Our target today is a DUF2249 domain-containing protein from bacteria, and the stretch we work with may be just one domain of it.

Target sequence: MNIEDRIILDVRNIIPRERHPKIFNTFDGLRAGEMMVLINDHDPKPLKYQLEAERPGQMEWKYIEQGPDIWKVEIVKK

Starting nanobody, numbered sequentially along the chain: DVQLQASGGGSVQAGGSLRLSCVASQNISSFNFVGWYRQVPGSQRERVALIVDGITNYAGSVEGRFTISRDNAKNSIYLQMNNLKPEDSAVYYCRAYNSGDYWGQGTQVTVSS

A model of the two together, with the target as the first chain:
């Protein structure tokens, strides 16, 4: 699977309180082996902890770009 | 309990267009994850186009050629497919997901060169 086949979710134009629900809704609909790229304007590390806690064993997390202005994370559904 | 009926497939020459429709048996306004997938024999179903919480996503191979839309008043999900290529030939499945995961029966698209 290459980068062009990944679901891109850019939340930079979404109001902050709606970001986590949209990210979770996207993640929950991924099928095993599918992945998404999250694009955010801040480090989404709190989301990583929340996903680990609420969806244990279901995801792999890899930073692709680590700011300062643009943060990109590849999130894989196991 | 939710049934999806896919239609609009057919045979078309390369460069042609088709519009797929998917009608749900119930109101789908509460389904925040809807989309279209496709499958060729011997492969897994692959994502084509999704709407997730109003945000559209396309596979790179179809971006700029395909457009997904939904009409909650008609309980329908659509896929407009333009500039079709032989590689687009597949069975196309619509999907609606929230806590349940519902799939249409599929509609065949065949693009000949």
């Amino acid at each position: 699977m290459n980068i062009e086949d990944r679901i891109i979710l850019d939340v930079r134009n979404i109001i902050p309180r709606e970001r986590h629900p949209k990210i979770f809704n996207t993640f929950d609909g991924l099928r095993a082996g599918e992945m998404m790229v999250l694009i955010n304007d801040h480090d989404p590390k709190p989301l990583k902890y929340q996903l680990e806690a609420e969806r244990p064993g279901q995801m792999e997390w890899k930073y692709i770009e680590q700011g300062p202005d643009i943060w990109k994370v590849e999130i894989v559904k196991k | 309990d939710v049934q999806l009926q896919a239609s609009g497939g057919g045979s078309v020459q390369a460069g042609g267009s088709l519009r797929l429709s998917c009608v749900a048996s119930q109101n789908i306004s509460s389904f925040n994850f809807v989309g279209w997938y496709r499958q060729v024999p011997g492969s897994q179903r692959e994502r084509v186009a999704l709407i997730v919480d109003g945000i559209t996503n396309y596979a790179g191979s179809v971006e700029g050629r395909f457009t997904i839309s939904r009409d909650n008043a008609k309980n329908s999900i659509y896929l407009q497919m333009n500039n079709l290529k032989p590689e687009d030939s597949a069975v196309y499945y619509c999907r609606a997901y929230n806590s349940g995961d519902y799939w249409g029966q599929g509609t065949q698209v065949t693009v000949s060169s």

Nobody has measured any of this binding: the structures and the outcomes alike are computed predictions.

The first step tries the mutation F33→P, in CDR1 of the binder. It brings a predicted loss, so the starting design stays as the incumbent. In that incumbent, the binder's F33 lies against G29, a helix residue of the target. With P33 the model gives no reliable placement, so there are no new contacts to read. Proline is smaller than phenylalanine and has no aromatic ring, and losing that ring against G29 may be part of the problem.

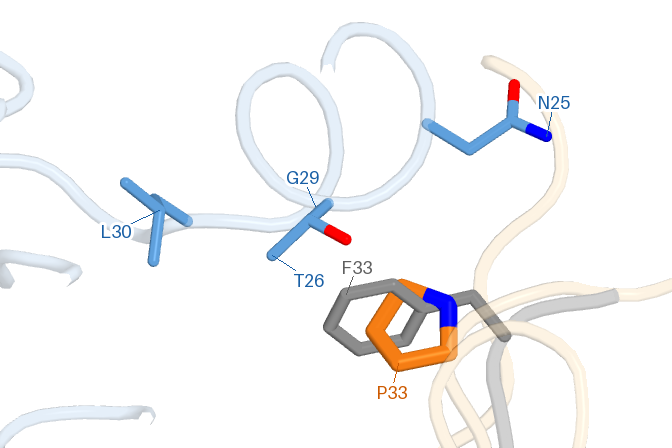
Close-up of F33→P, with the old side chain in gray, the new one in orange and the target's N25, T26, G29 and L30 in blue. These views use one predicted model apiece and draw its polar contacts as dashes; some don't hold up in repeat predictions, and the text doesn't count them.

The next step moves to CDR2 with D53→L. This mutation is predicted to stabilize the complex, and L53 is carried forward into a new incumbent. Before the change, the binder's D53 sits against the target's K22 and N25, with a hydrogen bond to N25 and another from its own backbone to K22. Afterwards, L53 gives up those hydrogen bonds and rests against L9 and K22 instead. Elsewhere, the binder's Y37 gains a hydrogen bond to E34, V52 reaches I7 and Y97 reaches N25, while N32 leaves N25 and Y97 drops its hydrogen bond to the backbone of D28. A likely reason for the gain is that a nonpolar leucine suits the target's L9 better than a charged aspartate would.

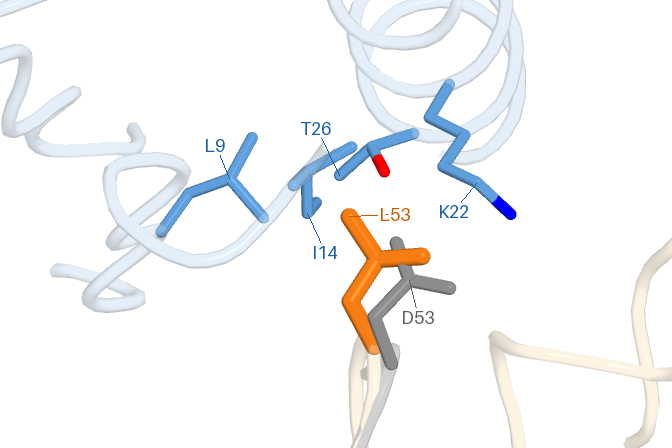
Close-up of D53→L, with the old binder laid onto the new pose and the target's L9, I14, K22 and T26 drawn.

Now A59→R, near the end of CDR2. The predicted binding hardly moves, so the incumbent stays as it is. The binder's A59 only grazes D5, a loop residue of the target, whereas R59 forms a salt bridge with it. Opposite charges do attract, so the contact makes sense, yet the prediction gives it no clear credit. Perhaps the bridge repays little more than the cost of pulling two charged groups out of water.

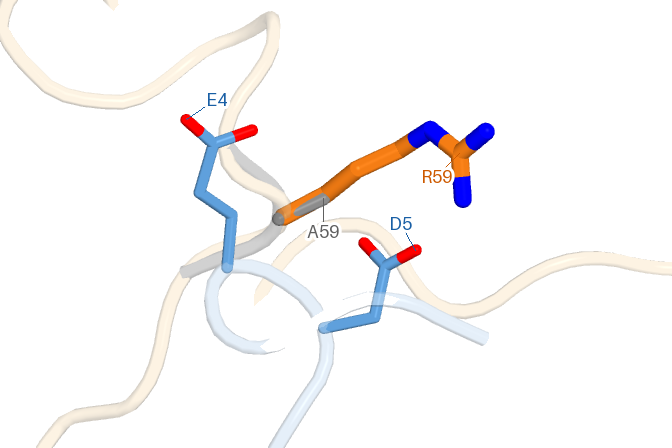
Close-up of A59→R, with the target's E4 and D5 drawn.

In CDR3 we try Y97→F, which removes a single hydroxyl group. The variant is expected to be a stronger binder than the incumbent and replaces it, so L53 and F97 now travel together. The ring keeps the same three neighbors on the target: N25, D28 and G29. Two contacts disappear elsewhere, namely Y37's hydrogen bond to E34 and V52's contact with I7. The contact list therefore doesn't show where the gain comes from. One plausible reading is that the tyrosine's hydroxyl, which has no hydrogen bond to the target in the incumbent, is a polar group better left out.

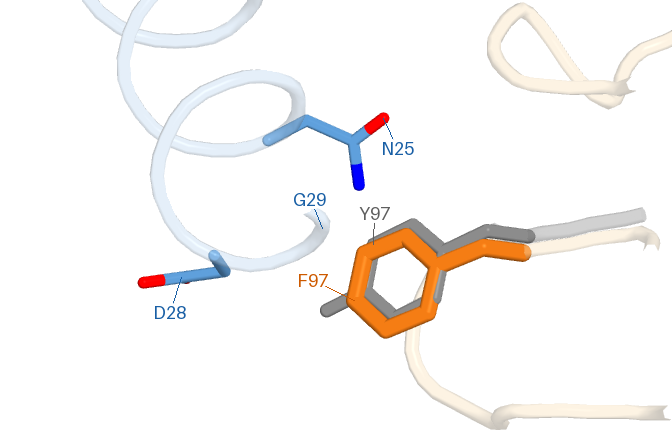
Close-up of Y97→F, with the target's N25, D28 and G29 drawn.

With the incumbent changed, the same CDR2 position comes up once more: A59→R. The outcome is predicted to be about even, and A59 stays. This time the modelled arginine makes no salt bridge with D5. It merely brushes E4, and the binder's Y37 loses its contact with R31 of the target. A long, flexible side chain at the rim can settle in different ways, which may be why the bridge seen earlier doesn't return.

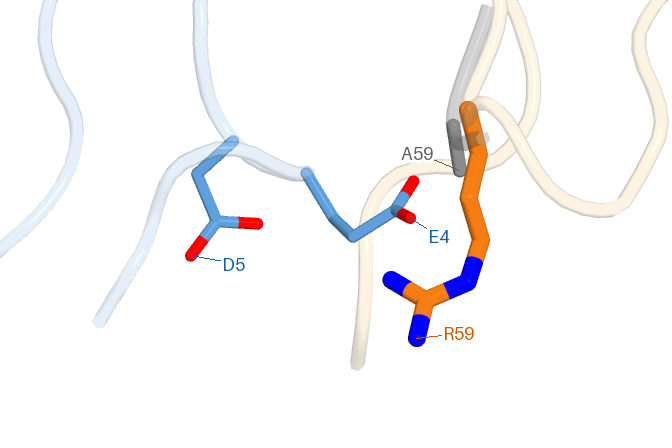
Close-up of A59→R in the newer incumbent, with the target's E4 and D5 drawn.

Next comes V52→T, in the middle of CDR2. It is predicted to destabilize the complex, and V52 is kept. In the incumbent, V52 rests against the target's T26. T52 is left with only light touches on I7, I8, L9 and T26. Two framework contacts go as well: Y37 with R31, and R47 with D5. Threonine is close to valine in size but carries a hydroxyl, so the added polarity probably sits poorly beside those nonpolar strand residues.

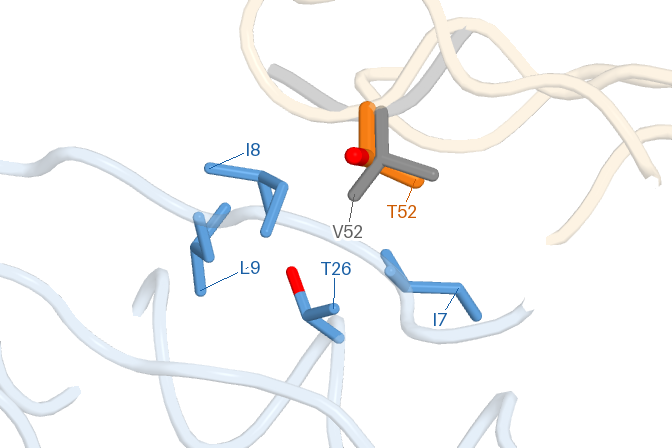
Close-up of V52→T, with the target's I7, I8, L9 and T26 drawn.

A few residues along CDR2, the mutation is N57→W. Here the predicted loss is large, and N57 remains. The incumbent's N57 lies against I7 and its side chain hydrogen-bonds to the backbone of I8. W57 actually collects more: it contacts D5, R6 and I7 and hydrogen-bonds to the backbone of R6, while R47 of the binder picks up a salt bridge with E34. Against that, F33 loses T26, Y37 loses R31 and R47 loses D5. The tally of contacts doesn't account for so large a drop. Tryptophan's bulk may be forcing its neighbors to rearrange, but that is only an inference.

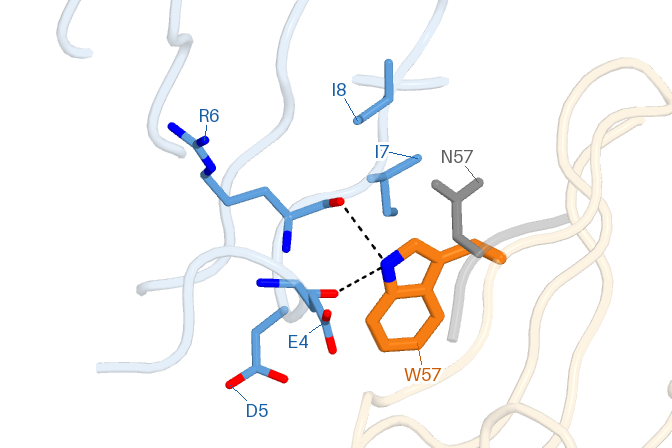
Close-up of N57→W, with the target's E4, D5, R6, I7 and I8 drawn.

Back in CDR3, we look at R95→Q. The variant is expected to be a much weaker binder, so R95 stays in the incumbent. The arginine's side chain hydrogen-bonds to the backbone of the target's G29. For Q95 the model offers no dependable pose, so we can't say what replaces that bond. Glutamine can still form hydrogen bonds, but it is shorter and uncharged, and it may simply fail to reach.

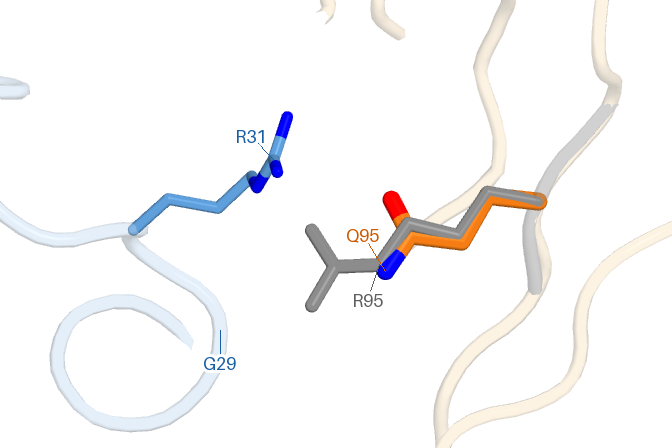
Close-up of R95→Q, with the variant laid onto the earlier design's pose and the target's G29 and R31 drawn.

At the start of CDR2 the mutation is L50→F. It carries a large predicted loss, and the incumbent holds. L50 rests against I7, in one of the target's strands. Once phenylalanine takes its place, the modelled complex is no longer trustworthy enough to read contacts from. Both side chains are nonpolar, so polarity isn't the obvious culprit; the larger size of phenylalanine is the likelier one.

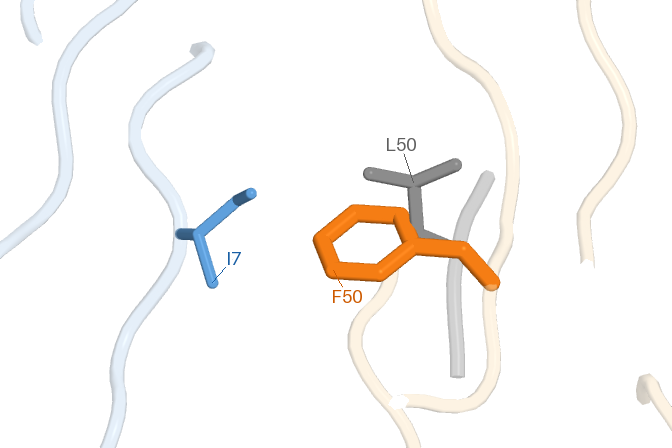
Close-up of L50→F, with the target's I7 drawn.

The neighbor of F97 in CDR3 gives us N98→D. Predicted binding is essentially unchanged, and N98 stays. Before and after, residue 98 does the same thing: its backbone hydrogen-bonds to N25 of the target. Because the contact belongs to the backbone, swapping the side chain probably matters little, even when the swap brings in a negative charge.

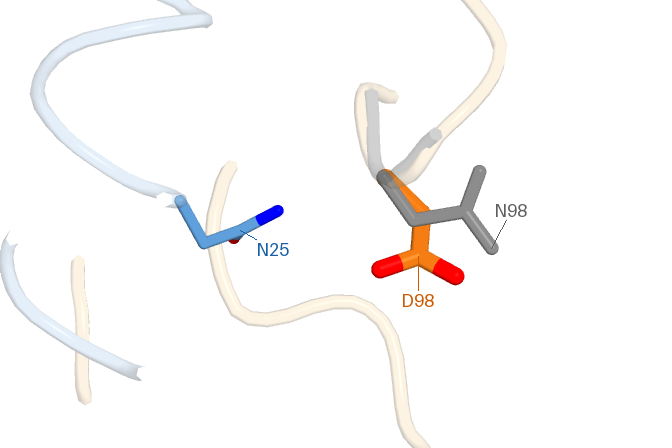
Close-up of N98→D, with the target's N25 drawn.

One position back, the step is F97→E. This is predicted to destabilize the complex badly, and F97 keeps its place. In the incumbent the phenylalanine lies against N25, D28 and G29. With E97, the model can't place the interface with any confidence. A charged side chain is a poor stand-in for a nonpolar ring, and the target's D28 is negative too, so repulsion could add to the trouble.

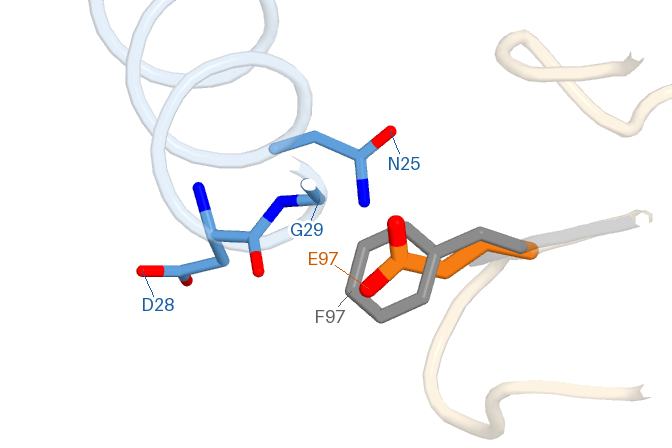
Close-up of F97→E, with the variant laid onto the earlier design's pose and the target's N25, D28 and G29 drawn.

Position 52 gets another try, this time with V52→F. We see a large predicted loss, and valine remains in the incumbent. V52's contact is with T26, and no trustworthy arrangement emerges for F52, so nothing can be said about what it touches. The polarity is right for a site near I7, I8 and L9, so the natural suspicion is that an aromatic ring is too big here.

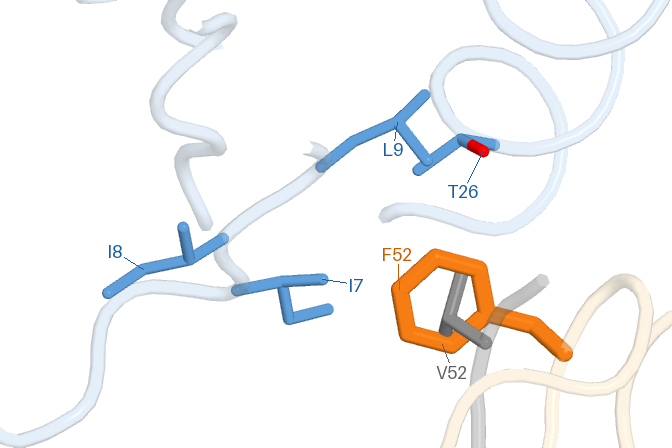
Close-up of V52→F, with the target's I7, I8, L9 and T26 drawn.

At position 53, where leucine now sits, the mutation is L53→S. The result is expected to be a weaker binder, and L53 stays. The leucine touches both L9 and K22, whereas S53 keeps K22 and loses L9. Serine is small and polar, so it probably offers the target's L9 too little nonpolar surface.

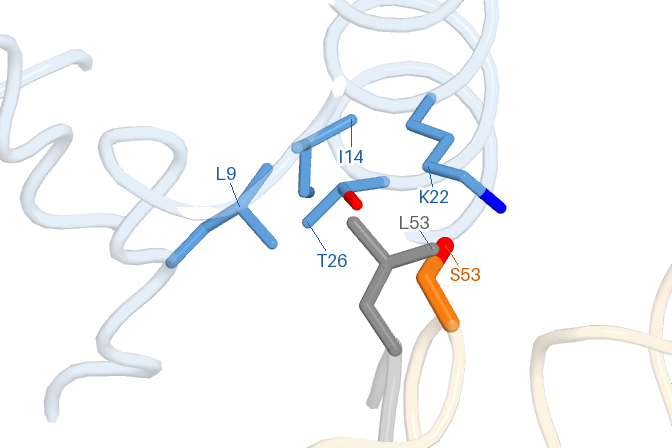
Close-up of L53→S, with the target's L9, I14, K22 and T26 drawn.

Three mutations arrive together in the following step: S29→F in CDR1, L53→D in CDR2 and F97→Y in CDR3. The last two restore the starting residues. Together they bring a large predicted loss, and the incumbent stands. F29, like S29 before it, makes no steady contact with the target. D53 recovers its backbone hydrogen bond to K22 and its hydrogen bond to N25, but no longer touches L9. Y97 regains its hydrogen bond to the backbone of D28 while losing N25. Around them, N32 hydrogen-bonds to N25, R47 to the backbone of R6, and V52 reaches N25; in exchange, F33 loses T26, Y37 loses R31 and R47 loses D5. So there are more hydrogen bonds, yet a worse prediction. The step can't tell us how the blame divides among the three.

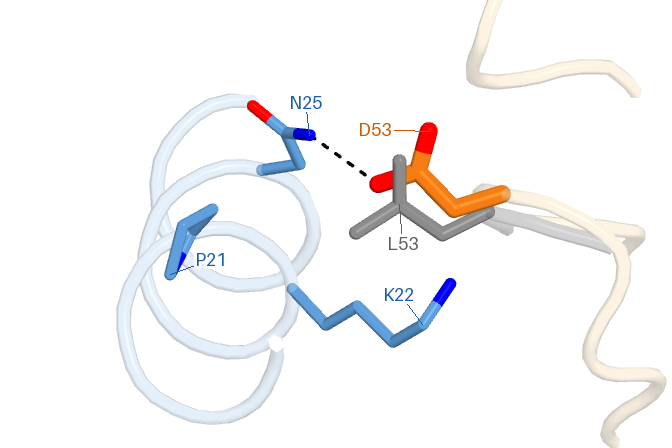
Close-up of L53→D, with the old binder laid onto the new pose and the target's P21, K22 and N25 drawn.

We return to CDR3 with F97→N. The variant is expected to be a far weaker binder, and F97 is retained. The ring's contacts with N25, D28 and G29 are what is at stake, and the model finds no pose for N97 that we can rely on. Asparagine is small and polar, so it can't replace the nonpolar surface of the ring.

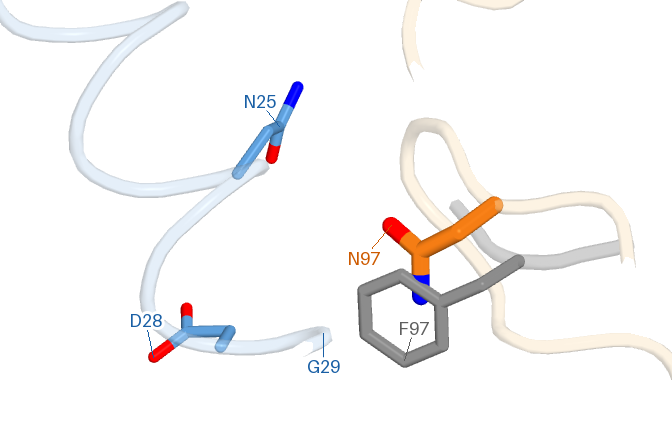
Close-up of F97→N, with the target's N25, D28 and G29 drawn.

The same residue is then tested as F97→L. Again the predicted loss is large, and the phenylalanine stays. L97 holds on to G29 but lets go of N25 and D28. V52 gains I7 and L53 gains I14, while Y37 loses R31 and R47 loses D5. Leucine is nonpolar as well, so nonpolar character alone seems not to be enough here; the flat aromatic ring appears to matter.

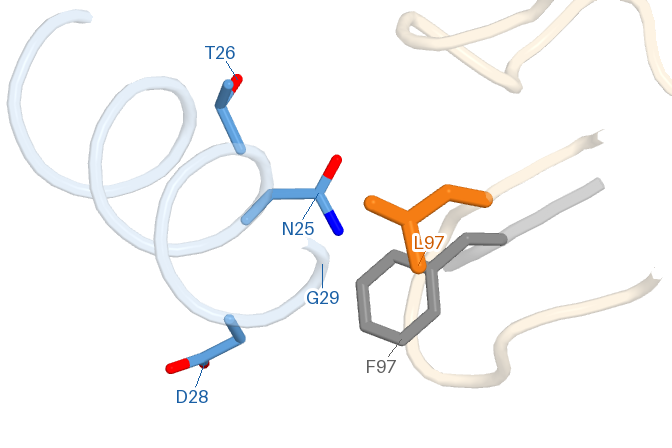
Close-up of F97→L, with the target's N25, T26, D28 and G29 drawn.

Another three-part step follows, all of it in CDR2: V52→I, I55→L and N57→F. The combination gives a predicted gain, and all three mutations join L53 and F97 in the new incumbent. I52 touches N25 as well as T26. L55 trades the target's D10 for K22. F57 gives up the hydrogen bond to the backbone of I8 and lies against I7 and L9. Nearby, N32 gains a hydrogen bond to N25, and L53 swaps L9 for P21 while its backbone hydrogen-bonds to K22. F33 loses T26 and R47 loses D5. More nonpolar surface against I7 and L9 fits the gain, but the three changes can't be ranked from this step.

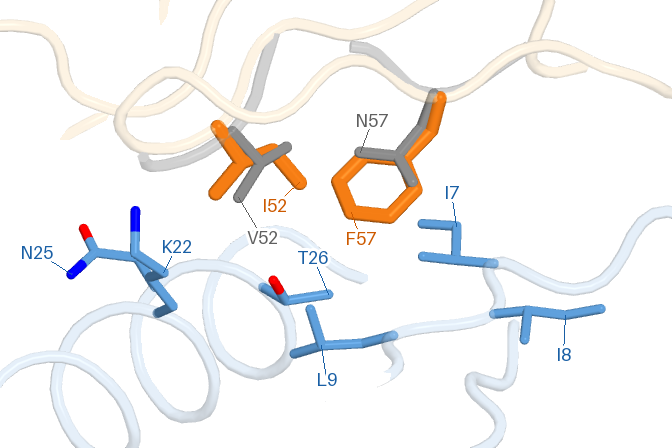
Close-up of N57→F and V52→I, with the old binder laid onto the new pose and the target's I7, I8, L9, K22, N25 and T26 drawn.

From there, the step is F57→L. It is predicted to destabilize the complex strongly, and F57 is kept. L57 only skims I7 and I8 and misses L9, and N32 loses its hydrogen bond to N25. Leucine is nonpolar but smaller and without a ring, so it probably covers too little of this patch.

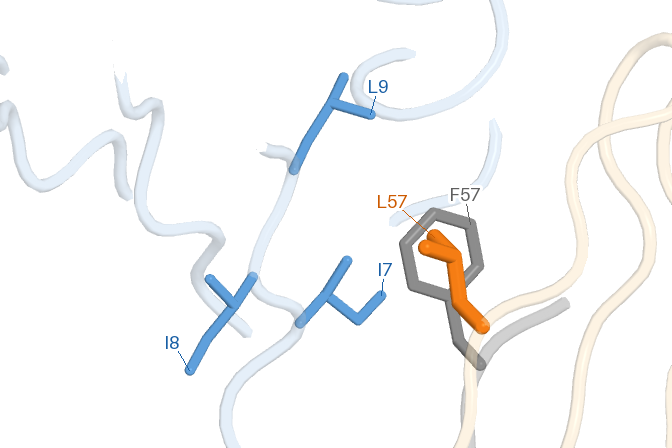
Close-up of F57→L, with the target's I7, I8 and L9 drawn.

That was the last step, so the incumbent is our overall best: the starting nanobody with V52→I, D53→L, I55→L, N57→F and Y97→F. It is expected to be a much stronger binder than the design we started from, and its interface is modelled with confidence.

Best design: DVQLQASGGGSVQAGGSLRLSCVASQNISSFNFVGWYRQVPGSQRERVALIILGLTFYAGSVEGRFTISRDNAKNSIYLQMNNLKPEDSAVYYCRAFNSGDYWGQGTQVTVSS

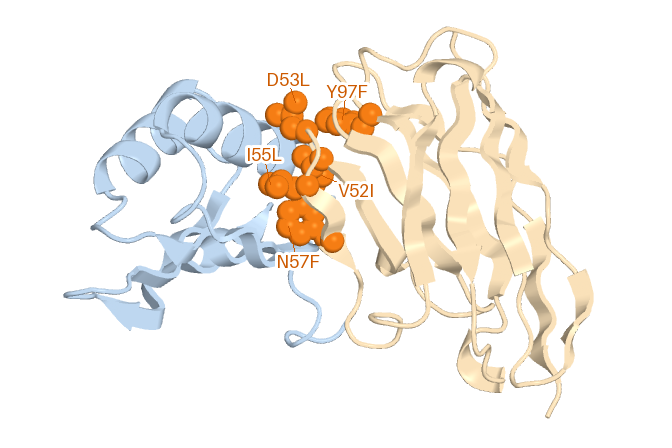
The whole final complex, with the target in pale blue, the binder in pale orange and the side chains that differ from the start as orange spheres.

So what does this target want from a binder, as far as the predictions go? Mostly nonpolar side chains of the right size, held in place by a few polar contacts.

Position 97 is the clearest case. The predictions favor phenylalanine against the target's D28 and G29; glutamate, asparagine and leucine all fare far worse, and tyrosine trails in the one direct comparison. Position 95 favors arginine, whose side chain reaches the backbone of G29, and glutamine is a poor substitute.

In CDR2, the target's I7, L9 and T26 call for nonpolar partners, but size matters. Position 50 favors leucine over phenylalanine. Position 52 favors a branched aliphatic residue: threonine and phenylalanine both lose ground to valine, and isoleucine appears in a winning combination, though its own share is unknown. Position 53 favors leucine over aspartate or serine. At position 57, phenylalanine beats leucine clearly in the final setting, while tryptophan does badly in an earlier one; whether phenylalanine alone beats the original asparagine was never isolated. Leucine at 55 is just as unresolved.

In CDR1, keep F33 and avoid proline there. Positions 59 and 98 tolerate the changes tried, so they are poor places to look for large gains. N32, Y37, R45, R47 and W103 also touch the target in the final model, but none was mutated, so their importance is untested.

The broader lesson is to avoid charged or small polar side chains where the nonpolar contacts sit, to avoid bulk that the site may not accommodate, and not to judge a design by counting its hydrogen bonds or salt bridges. Here, several variants gain such contacts and are still predicted to bind no better, or worse.